# Reading the interface between a minibinder and ribosomal protein mL53

The target is mL53, a protein of the large subunit of the mitochondrial ribosome, here from a Dothideomycetes fungus. The site in question spans helix, strand and loop, and includes both hydrophobic and charged side chains.

Target sequence: MLTKYITTVTTSFSPFNPRSGKTARTFLAMLPPNARADGMTIDVKLLPRAQMNLPATLGLKFKDGKELKLDLEKLKIREIQNEVDRHSRTLKRKEDLTGN

Starting binder, a helical design of 87 residues: GKDEREAFKTFKQIIALIQELQKDPESKRIQRKIKRKVREMALIGKKGSRSVLNMVKLYALTVLTILRLINPGLAIEVKNIVIAILG

Backbone model:
Amino acid sequence: MLTKYITTVTTSFSPFNPRSGKTARTFLAMLPPNARADGMTIDVKLLPRAQMNLPATLGLKFKDGKELKLDLEKLKIREIQNEVDRHSRTLKRKEDLTGN
Amino acid sequence: GKDEREAFKTFKQIIALIQELQKDPESKRIQRKIKRKVREMALIGKKGSRSVLNMVKLYALTVLTILRLINPGLAIEVKNIVIAILG
Repeated sequence: MLTKYITTVTTSFSPFNPRSGKTARTFLAMLPPNARADGMTIDVKLLPRAQMNLPATLGLKFKDGKELKLDLEKLKIREIQNEVDRHSRTLKRKEDLTGN
Repeated sequence: GKDEREAFKTFKQIIALIQELQKDPESKRIQRKIKRKVREMALIGKKGSRSVLNMVKLYALTVLTILRLINPGLAIEVKNIVIAILG
């Protein structure tokens, strides 16, 4: 998964619901350990027990300002990786062509 | 039960400390508090029922996943604490 062009990761999930938060936790585990040191903003909101049945959310912001709101109810982790890589590769091609 | 409530209360305290650590990742005071609370939570899991142990393992995994992204050195120390107590 190309994470170089991600500037912000925003997620919410319930630690009391092992099913609804699994994809969000897996996505966080796939981020490089130096992500915050390299400038990525990572905002994790843990839902309280009263909200344990709310769906997990995952939002991404890229260097070009594009925002993705990924539907964790419909997308599996591999599909999320594909959505991230689709936009990251577009930005990589632009960077390669312009020297950015 | 009572052990589940105690484990969850300790986990909430750990999450609150992690949120503070995000604002000051190098704070030794916050790091020490996190390690102490993780040890408390792990001991509840070790001495509790299988259900409580499974809850504590999930909580520990969540803590480690988040800490790895804030302070990798602290995440290693916390992982070692969890392994030492829970195996």

All structures and binding effects described here are predicted by computation, and none has been measured. The starting binder has no reliably modelled position on the target. Each trial makes substitutions in the parent sequence, meaning the best design so far, and they carry forward only if the variant ranks better.

## Trial 1: Positions 22, 68 and 69

Glutamine 22 in the binder's first helix, along with arginine 68 and leucine 69 in its third, all change to tryptophan. Their original contacts are unknown. The variant ranks worse, and its placement remains uncertain. Three bulky rings may be hard to accommodate, but there are no dependable contacts to confirm this.

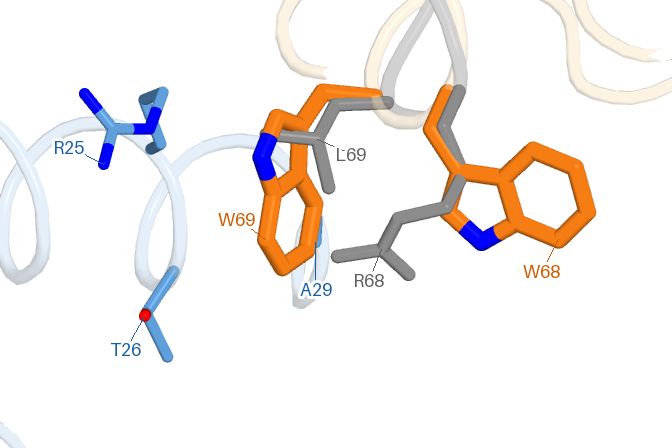
Binder Trp68 and Trp69 near target Arg25, Thr26 and Ala29, with the old binder overlaid on the new pose, old side chains gray, new ones orange and target residues blue. Each close-up shows one of several predicted models, with close polar atoms joined by dashes; the discussion ignores those that don't recur across predictions.

## Trial 2: Positions 8, 22 and 62

The starting binder takes phenylalanine 8 to tryptophan and glutamine 22 to lysine in helix 1, plus threonine 62 to lysine in helix 3. The combination is computed to be unfavorable. A larger ring and extra positive charge still yield no settled pose, leaving the cause open.

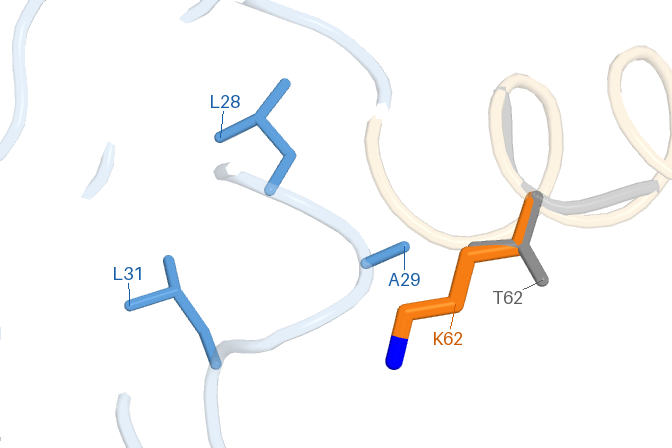
Threonine 62 to lysine near target Leu28, Ala29 and Leu31, with the old binder overlaid on the new pose.

## Trial 3: Positions 11, 66 and 80

This trial changes phenylalanine 11 to glutamine, isoleucine 66 to threonine and asparagine 80 to lysine, in binder helices 1, 3 and 4 respectively. Predicted affinity is lower. Losing hydrophobic surface could be responsible, although neither sequence docks clearly enough to tell.

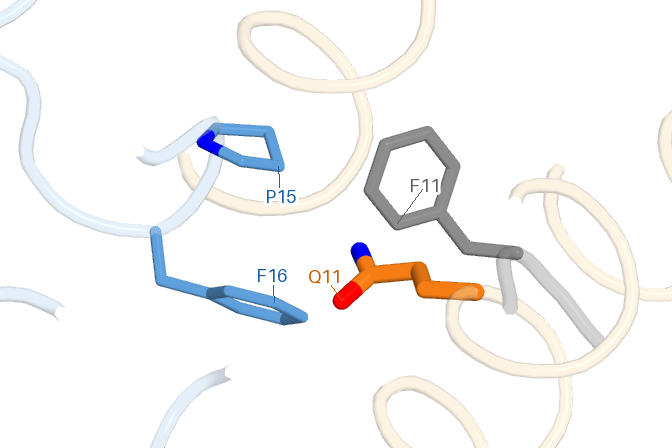
Phenylalanine 11 to glutamine, with target Pro15 and Phe16.

## Trial 4: Positions 8 and 15

Two side chains in binder helix 1 shrink: phenylalanine 8 to leucine and isoleucine 15 to alanine. The variant ranks better and becomes the parent sequence.

The model now has a defined pose, with binder Leu8 resting against target Phe16 and binder Ala15 just grazing target Leu46. Smaller side chains may let the helix approach the target more closely, though neither substitution can take the credit alone.

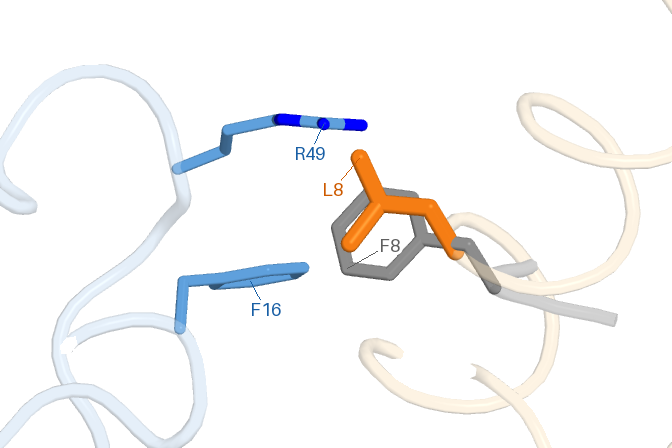
Phenylalanine 8 to leucine, with target Phe16 and Arg49.

## Trial 5: Positions 58 and 69

Binder helix 3 takes leucine 58 to phenylalanine and leucine 69 to lysine. In the parent sequence, Leu58 meets target Pro15, while Leu69 sits among target Leu28, Leu31 and Ile42. The modelled interface deteriorates sharply, and the defined pose is lost. Lysine is the likelier culprit, since burying a charge among hydrophobic side chains is costly.

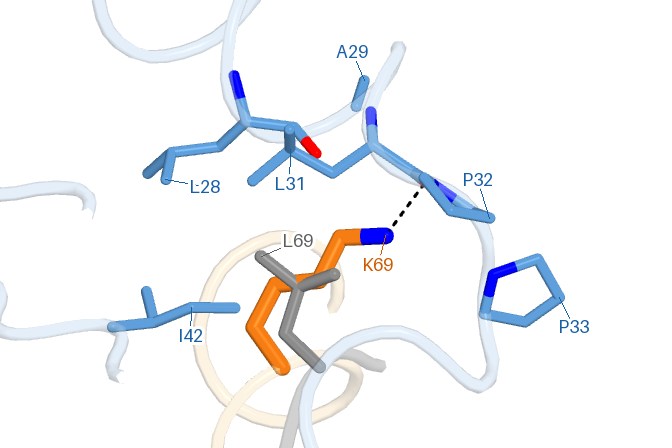
Leucine 69 to lysine, with target Leu28, Leu31 and Ile42.

## Trial 6: Positions 66 and 69

The substitutions are isoleucine 66 to leucine and leucine 69 to phenylalanine. Binder Ile66 lies against Val44 and Leu46 on a target strand, and Leu69 occupies the hydrophobic patch around target Leu28. The variant ranks far worse and cannot be placed reliably. Both replacements are hydrophobic, which suggests that shape also matters at one or both positions.

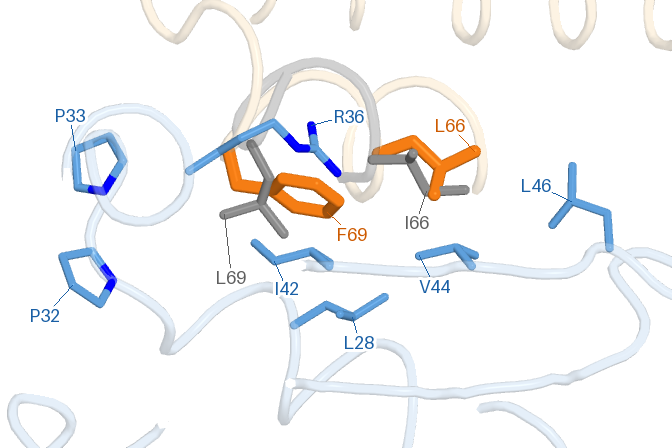
Isoleucine 66 to leucine and leucine 69 to phenylalanine, with target Leu28, Ile42, Val44 and Leu46.

## Trial 7: Positions 15 and 58

Here the binder changes alanine 15 to leucine, at the edge of target Leu46, and leucine 58 to methionine, against target Pro15. The pair is predicted to destabilize the complex. The pose becomes uncertain, perhaps because leucine restores the bulk that position 15 has in the starting binder.

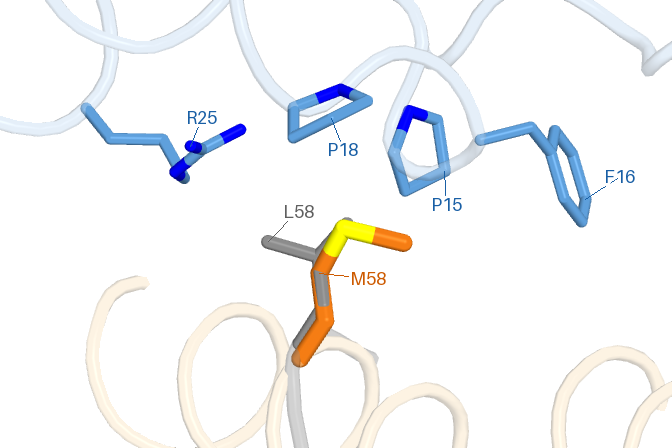
Leucine 58 to methionine, with target Pro15, Pro18 and Arg25.

## Trial 8: Positions 61, 68 and 69

Helix 3 takes leucine 61 to phenylalanine, arginine 68 to methionine and leucine 69 to lysine. Binder Leu61 touches target Arg25, Arg68 hydrogen bonds to the backbone of target Leu28, Ala29 and Leu31, and Leu69 covers the adjoining hydrophobic patch.

Predicted affinity is much lower, and no clear pose remains. Methionine cannot replace arginine's hydrogen bonds, and lysine again brings charge to a nonpolar surface, so either could be responsible.

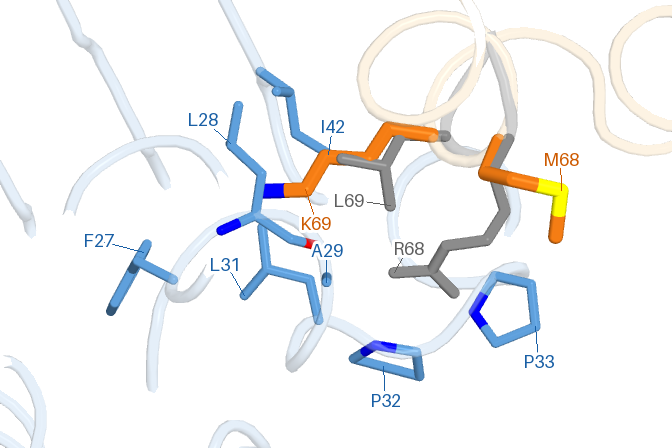
Arginine 68 to methionine and leucine 69 to lysine, overlaid on the earlier pose near target Leu28, Ala29, Leu31 and Ile42.

## Trial 9: Positions 11, 58 and 68

This trial changes phenylalanine 11 to valine, leucine 58 to valine and arginine 68 to isoleucine. Binder Phe11 contacts target Pro15 and Leu46, Leu58 shares that proline, and Arg68 bonds to the target backbone. The result is computed to be strongly unfavorable, with no trustworthy placement. The shorter, beta-branched replacements probably give up contacts and may also suit the helices less well.

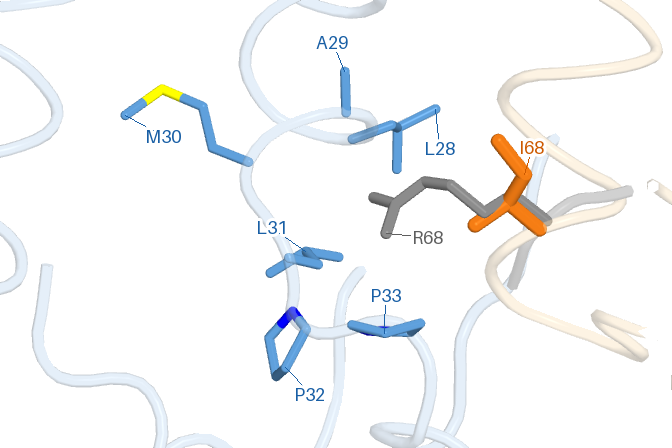
Arginine 68 to isoleucine, with target Leu28, Ala29 and Leu31.

## Trial 10: Positions 8, 68 and 72

The binder takes leucine 8 to phenylalanine, arginine 68 to proline and, in helix 4, proline 72 to serine. Leu8 leans on target Phe16, Arg68 holds the target backbone, and Pro72 brushes target Pro33. The variant ranks far worse and loses its defined pose. Proline 68 is a plausible cause, since it removes hydrogen bond donors and tends to disrupt helices.

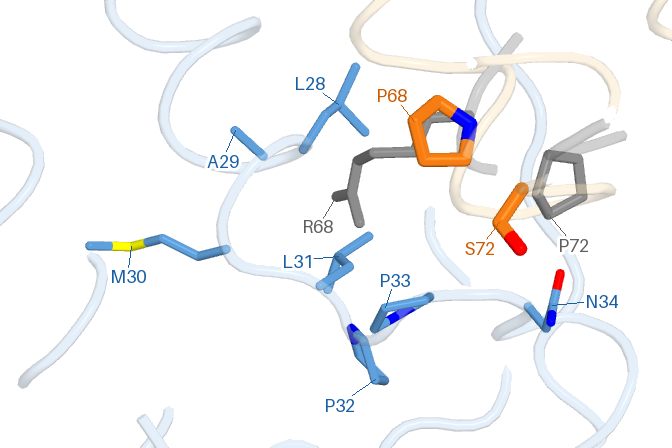
Arginine 68 to proline and proline 72 to serine, with target Leu28 through Asn34.

## Trial 11: Positions 61 and 62

Two neighbors change, leucine 61 to valine and threonine 62 to glutamate. Binder Leu61 contacts target Arg25, and Thr62 fits against target Phe13 and Leu46. The modelled interface deteriorates greatly, leaving the docking unresolved. Glutamate may be too long and too charged for this spot, even with an arginine nearby.

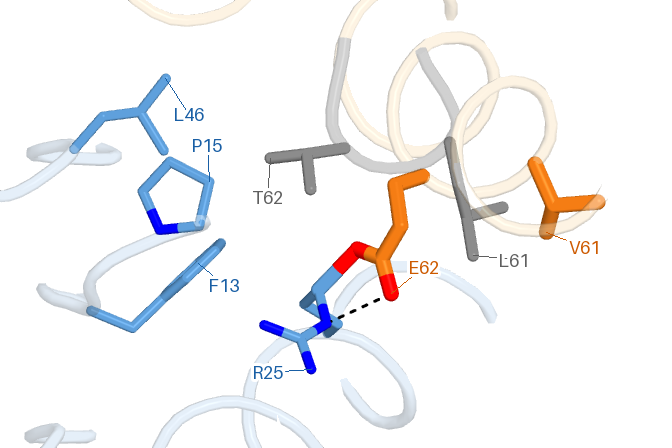
Leucine 61 to valine and threonine 62 to glutamate, with target Phe13, Arg25 and Leu46.

## Trial 12: Positions 15 and 62

Alanine 15 to leucine is now paired with threonine 62 to lysine. Both original binder residues border target Leu46, and Thr62 also meets target Phe13. The pair is predicted to destabilize the complex severely. No dependable pose emerges, but crowding is a reasonable guess, since both side chains grow beside the same target leucine.

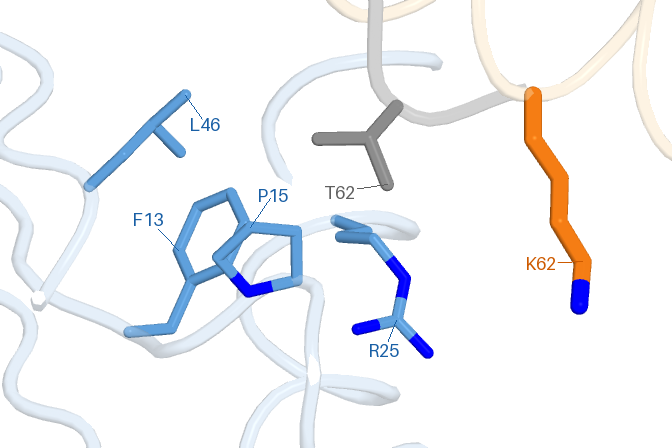
Threonine 62 to lysine, with target Phe13, Pro15, Arg25 and Leu46.

## Trial 13: Positions 58, 65 and 66

Helix 3 takes leucine 58 to phenylalanine, threonine 65 to isoleucine and isoleucine 66 to valine. Binder Leu58 touches target Pro15, Thr65 touches target Leu28, and Ile66 spans target Val44 and Leu46. Predicted affinity is much higher, and all three substitutions enter the parent sequence.

Binder Phe58 reaches target Pro18 and Arg25, Ile65 covers target Leu28 and Ala29, and Val66 keeps target Val44. In helix 1, Lys12 gains target Phe16 and Arg49, and Ile18 gains target Leu46. Meanwhile, binder Leu61 leaves target Arg25 and Thr62 leaves target Leu46. A better hydrophobic fit likely explains the joint gain. Phe58 is evidently acceptable here, which adds to the suspicion of Lys69 in trial 5.

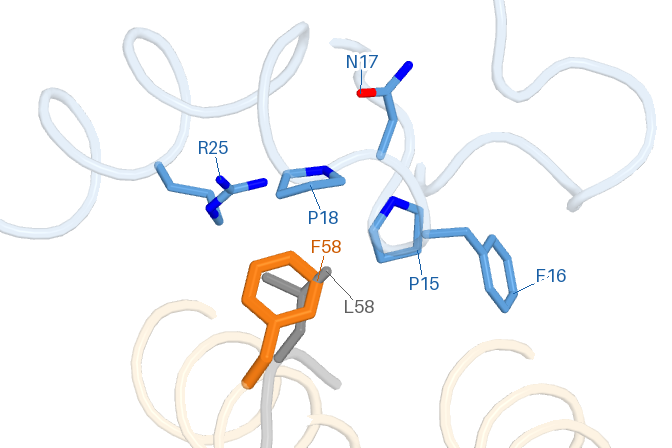
Leucine 58 to phenylalanine, with target Pro15, Pro18 and Arg25.

## Trial 14: Positions 65 and 66

The substitutions are isoleucine 65 to serine and valine 66 back to isoleucine. Binder Ile65 covers target Leu28 and Ala29, while Val66 meets target Val44. The variant ranks far worse. Ser65 makes no lasting contact, and Ile66 touches target Leu46 instead. Uncovering the hydrophobic face of the target helix probably accounts for part of the loss.

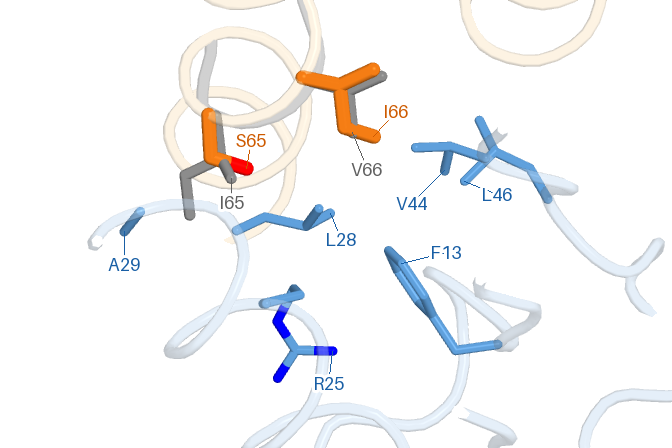
Isoleucine 65 to serine and valine 66 to isoleucine, with target Leu28, Ala29, Val44 and Leu46.

## Trial 15: Positions 18 and 58

The binder changes isoleucine 18 to methionine, against target Leu46, and phenylalanine 58 to tyrosine, against target Pro18 and Arg25. This is computed to be highly unfavorable.

Both replacements keep those contacts, and Tyr58 adds hydrogen bonds to target Arg25 and the Pro15 backbone. However, binder Thr62 loses target Pro15, Val66 loses target Val44, and Lys12 sits close to the similarly charged target Arg49. The new bonds may not repay the disturbed packing and the repulsion.

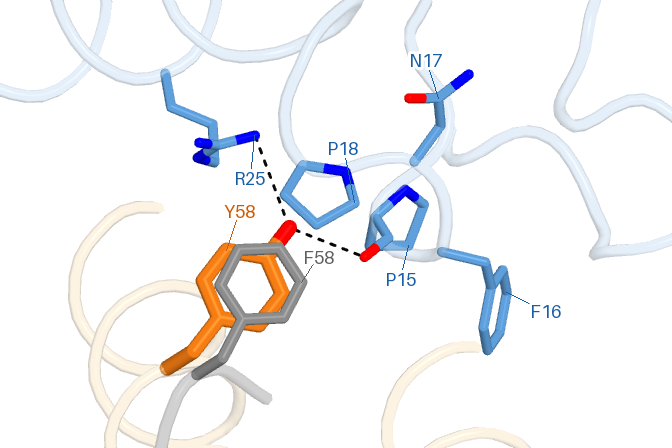
Phenylalanine 58 to tyrosine, with target Pro15, Pro18 and Arg25.

## Trial 16: Positions 12 and 62

This trial changes lysine 12 to tyrosine and threonine 62 to glutamine. Binder Lys12 lies along target Phe16 and Arg49, and Thr62 nestles among target Phe13, Pro15 and Arg25. Predicted affinity is far lower.

Tyr12 touches target Pro48 instead. Gln62 adds a hydrogen bond to target Arg25 but gives up Phe13, and binder Ile65 loses target Ala29. Again, a polar bond seems a poor trade for close packing.

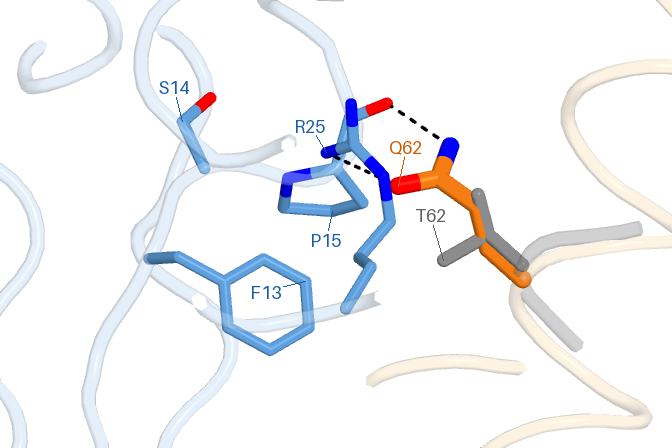
Threonine 62 to glutamine, with target Phe13, Pro15 and Arg25.

## Trial 17: Positions 19 and 70

Glutamine 19 to methionine in helix 1 accompanies isoleucine 70 to leucine in helix 3. Binder Gln19 hydrogen bonds to the backbone of target Val44 and Leu46, while the Ile70 backbone bonds to target Arg36. The modelled interface deteriorates markedly.

The binder shifts, bringing Met19 against target Pro15, Phe16, Leu46 and Pro48, and Leu70 against target Leu46. Binder Ala15 gains contacts, but Leu8 and Phe11 both leave target Phe16. The lost hydrogen bonds may help align the parent sequence on the target.

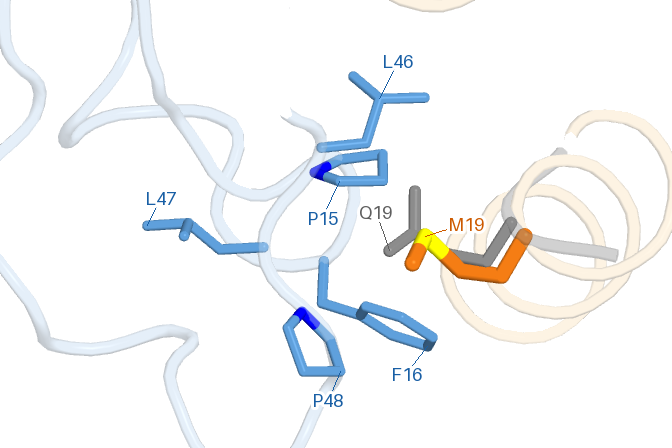
Glutamine 19 to methionine near target Pro15, Phe16, Leu46 and Pro48, with the old binder overlaid on the new pose.

## Trial 18: Positions 11 and 19

Helix 1 takes phenylalanine 11 to methionine and glutamine 19 to glutamate. Binder Phe11 rests on target Pro15 and Phe16, and Gln19 bonds to the target strand. The variant ranks better and becomes the parent sequence.

Met11 keeps target Phe16, while Glu19 only skims target Val44 and Lys45, so the Gln19 hydrogen bonds appear dispensable here. Binder Glu4 gains a salt bridge to target Arg49, Met55 reaches target Phe16, and Tyr59 reaches target Pro15, although Lys12 and Ile18 lose their earlier partners. Flexible methionine may let its neighbors close around the target loop, but its effect cannot be separated from glutamate's.

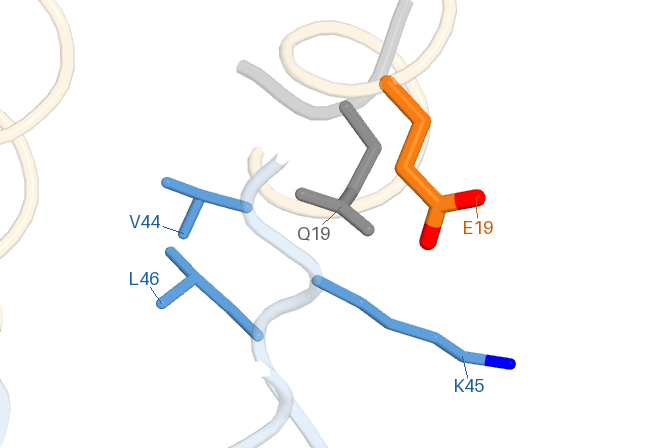
Glutamine 19 to glutamate, with target Val44, Lys45 and Leu46.

## Trial 19: Positions 22 and 25

The binder changes glutamine 22 to methionine and, in the following loop, proline 25 to isoleucine. Gln22 contacts target Asp43 and Val44 and hydrogen bonds to the latter's backbone, while Pro25 meets target Arg36. The pair is predicted to destabilize the complex greatly, and the pose becomes uncertain. Losing the bond to the strand, loosening the loop, or both could explain this.

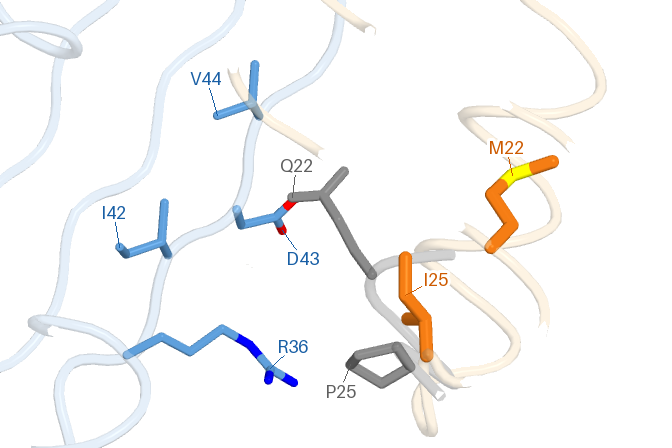
Glutamine 22 to methionine and proline 25 to isoleucine, overlaid on the earlier pose near target Arg36, Asp43 and Val44.

## What the predictions favor

The best design is the variant from trial 18, which carries the substitutions of trials 4, 13 and 18 and ranks far better than the start.

Final sequence: GKDEREALKTMKQIAALIEELQKDPESKRIQRKIKRKVREMALIGKKGSRSVLNMVKFYALTVLIVLRLINPGLAIEVKNIVIAILG

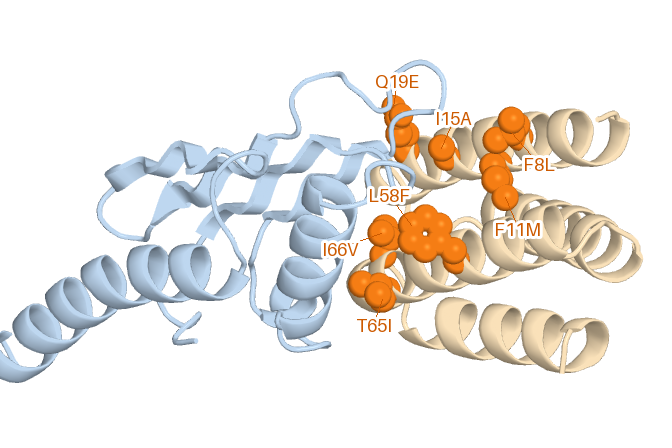
The final complex, with the target pale blue, the binder pale orange and side chains that differ from the start as orange spheres.

The predictions favor a closely fitted, mostly hydrophobic face on binder helix 3. It presents phenylalanine at 58 to target Pro15 and Arg25, compact threonine at 62 to target Phe13, isoleucine at 65 to target Leu28 and Ala29, and valine at 66 to target Val44. Leucine at 69 fits among target Leu28, Leu31 and Ile42. Around target Phe16, the favored binder residues are Leu8, Met11, Met55 and Tyr59, while position 15 stays small.

Polar side chains complete the modelled interface: binder Arg68 and Gln22 hydrogen bond to the target backbone, and Glu4 pairs with target Arg49.

Because every trial combines substitutions, these preferences are inferences. With that caution, the predictions argue against charged or aromatic residues at 69, long or charged ones at 62, serine at 65, extra bulk at 15, and replacing Arg68 or Gln22. They also disfavor new hydrogen bonds that come at the expense of hydrophobic packing.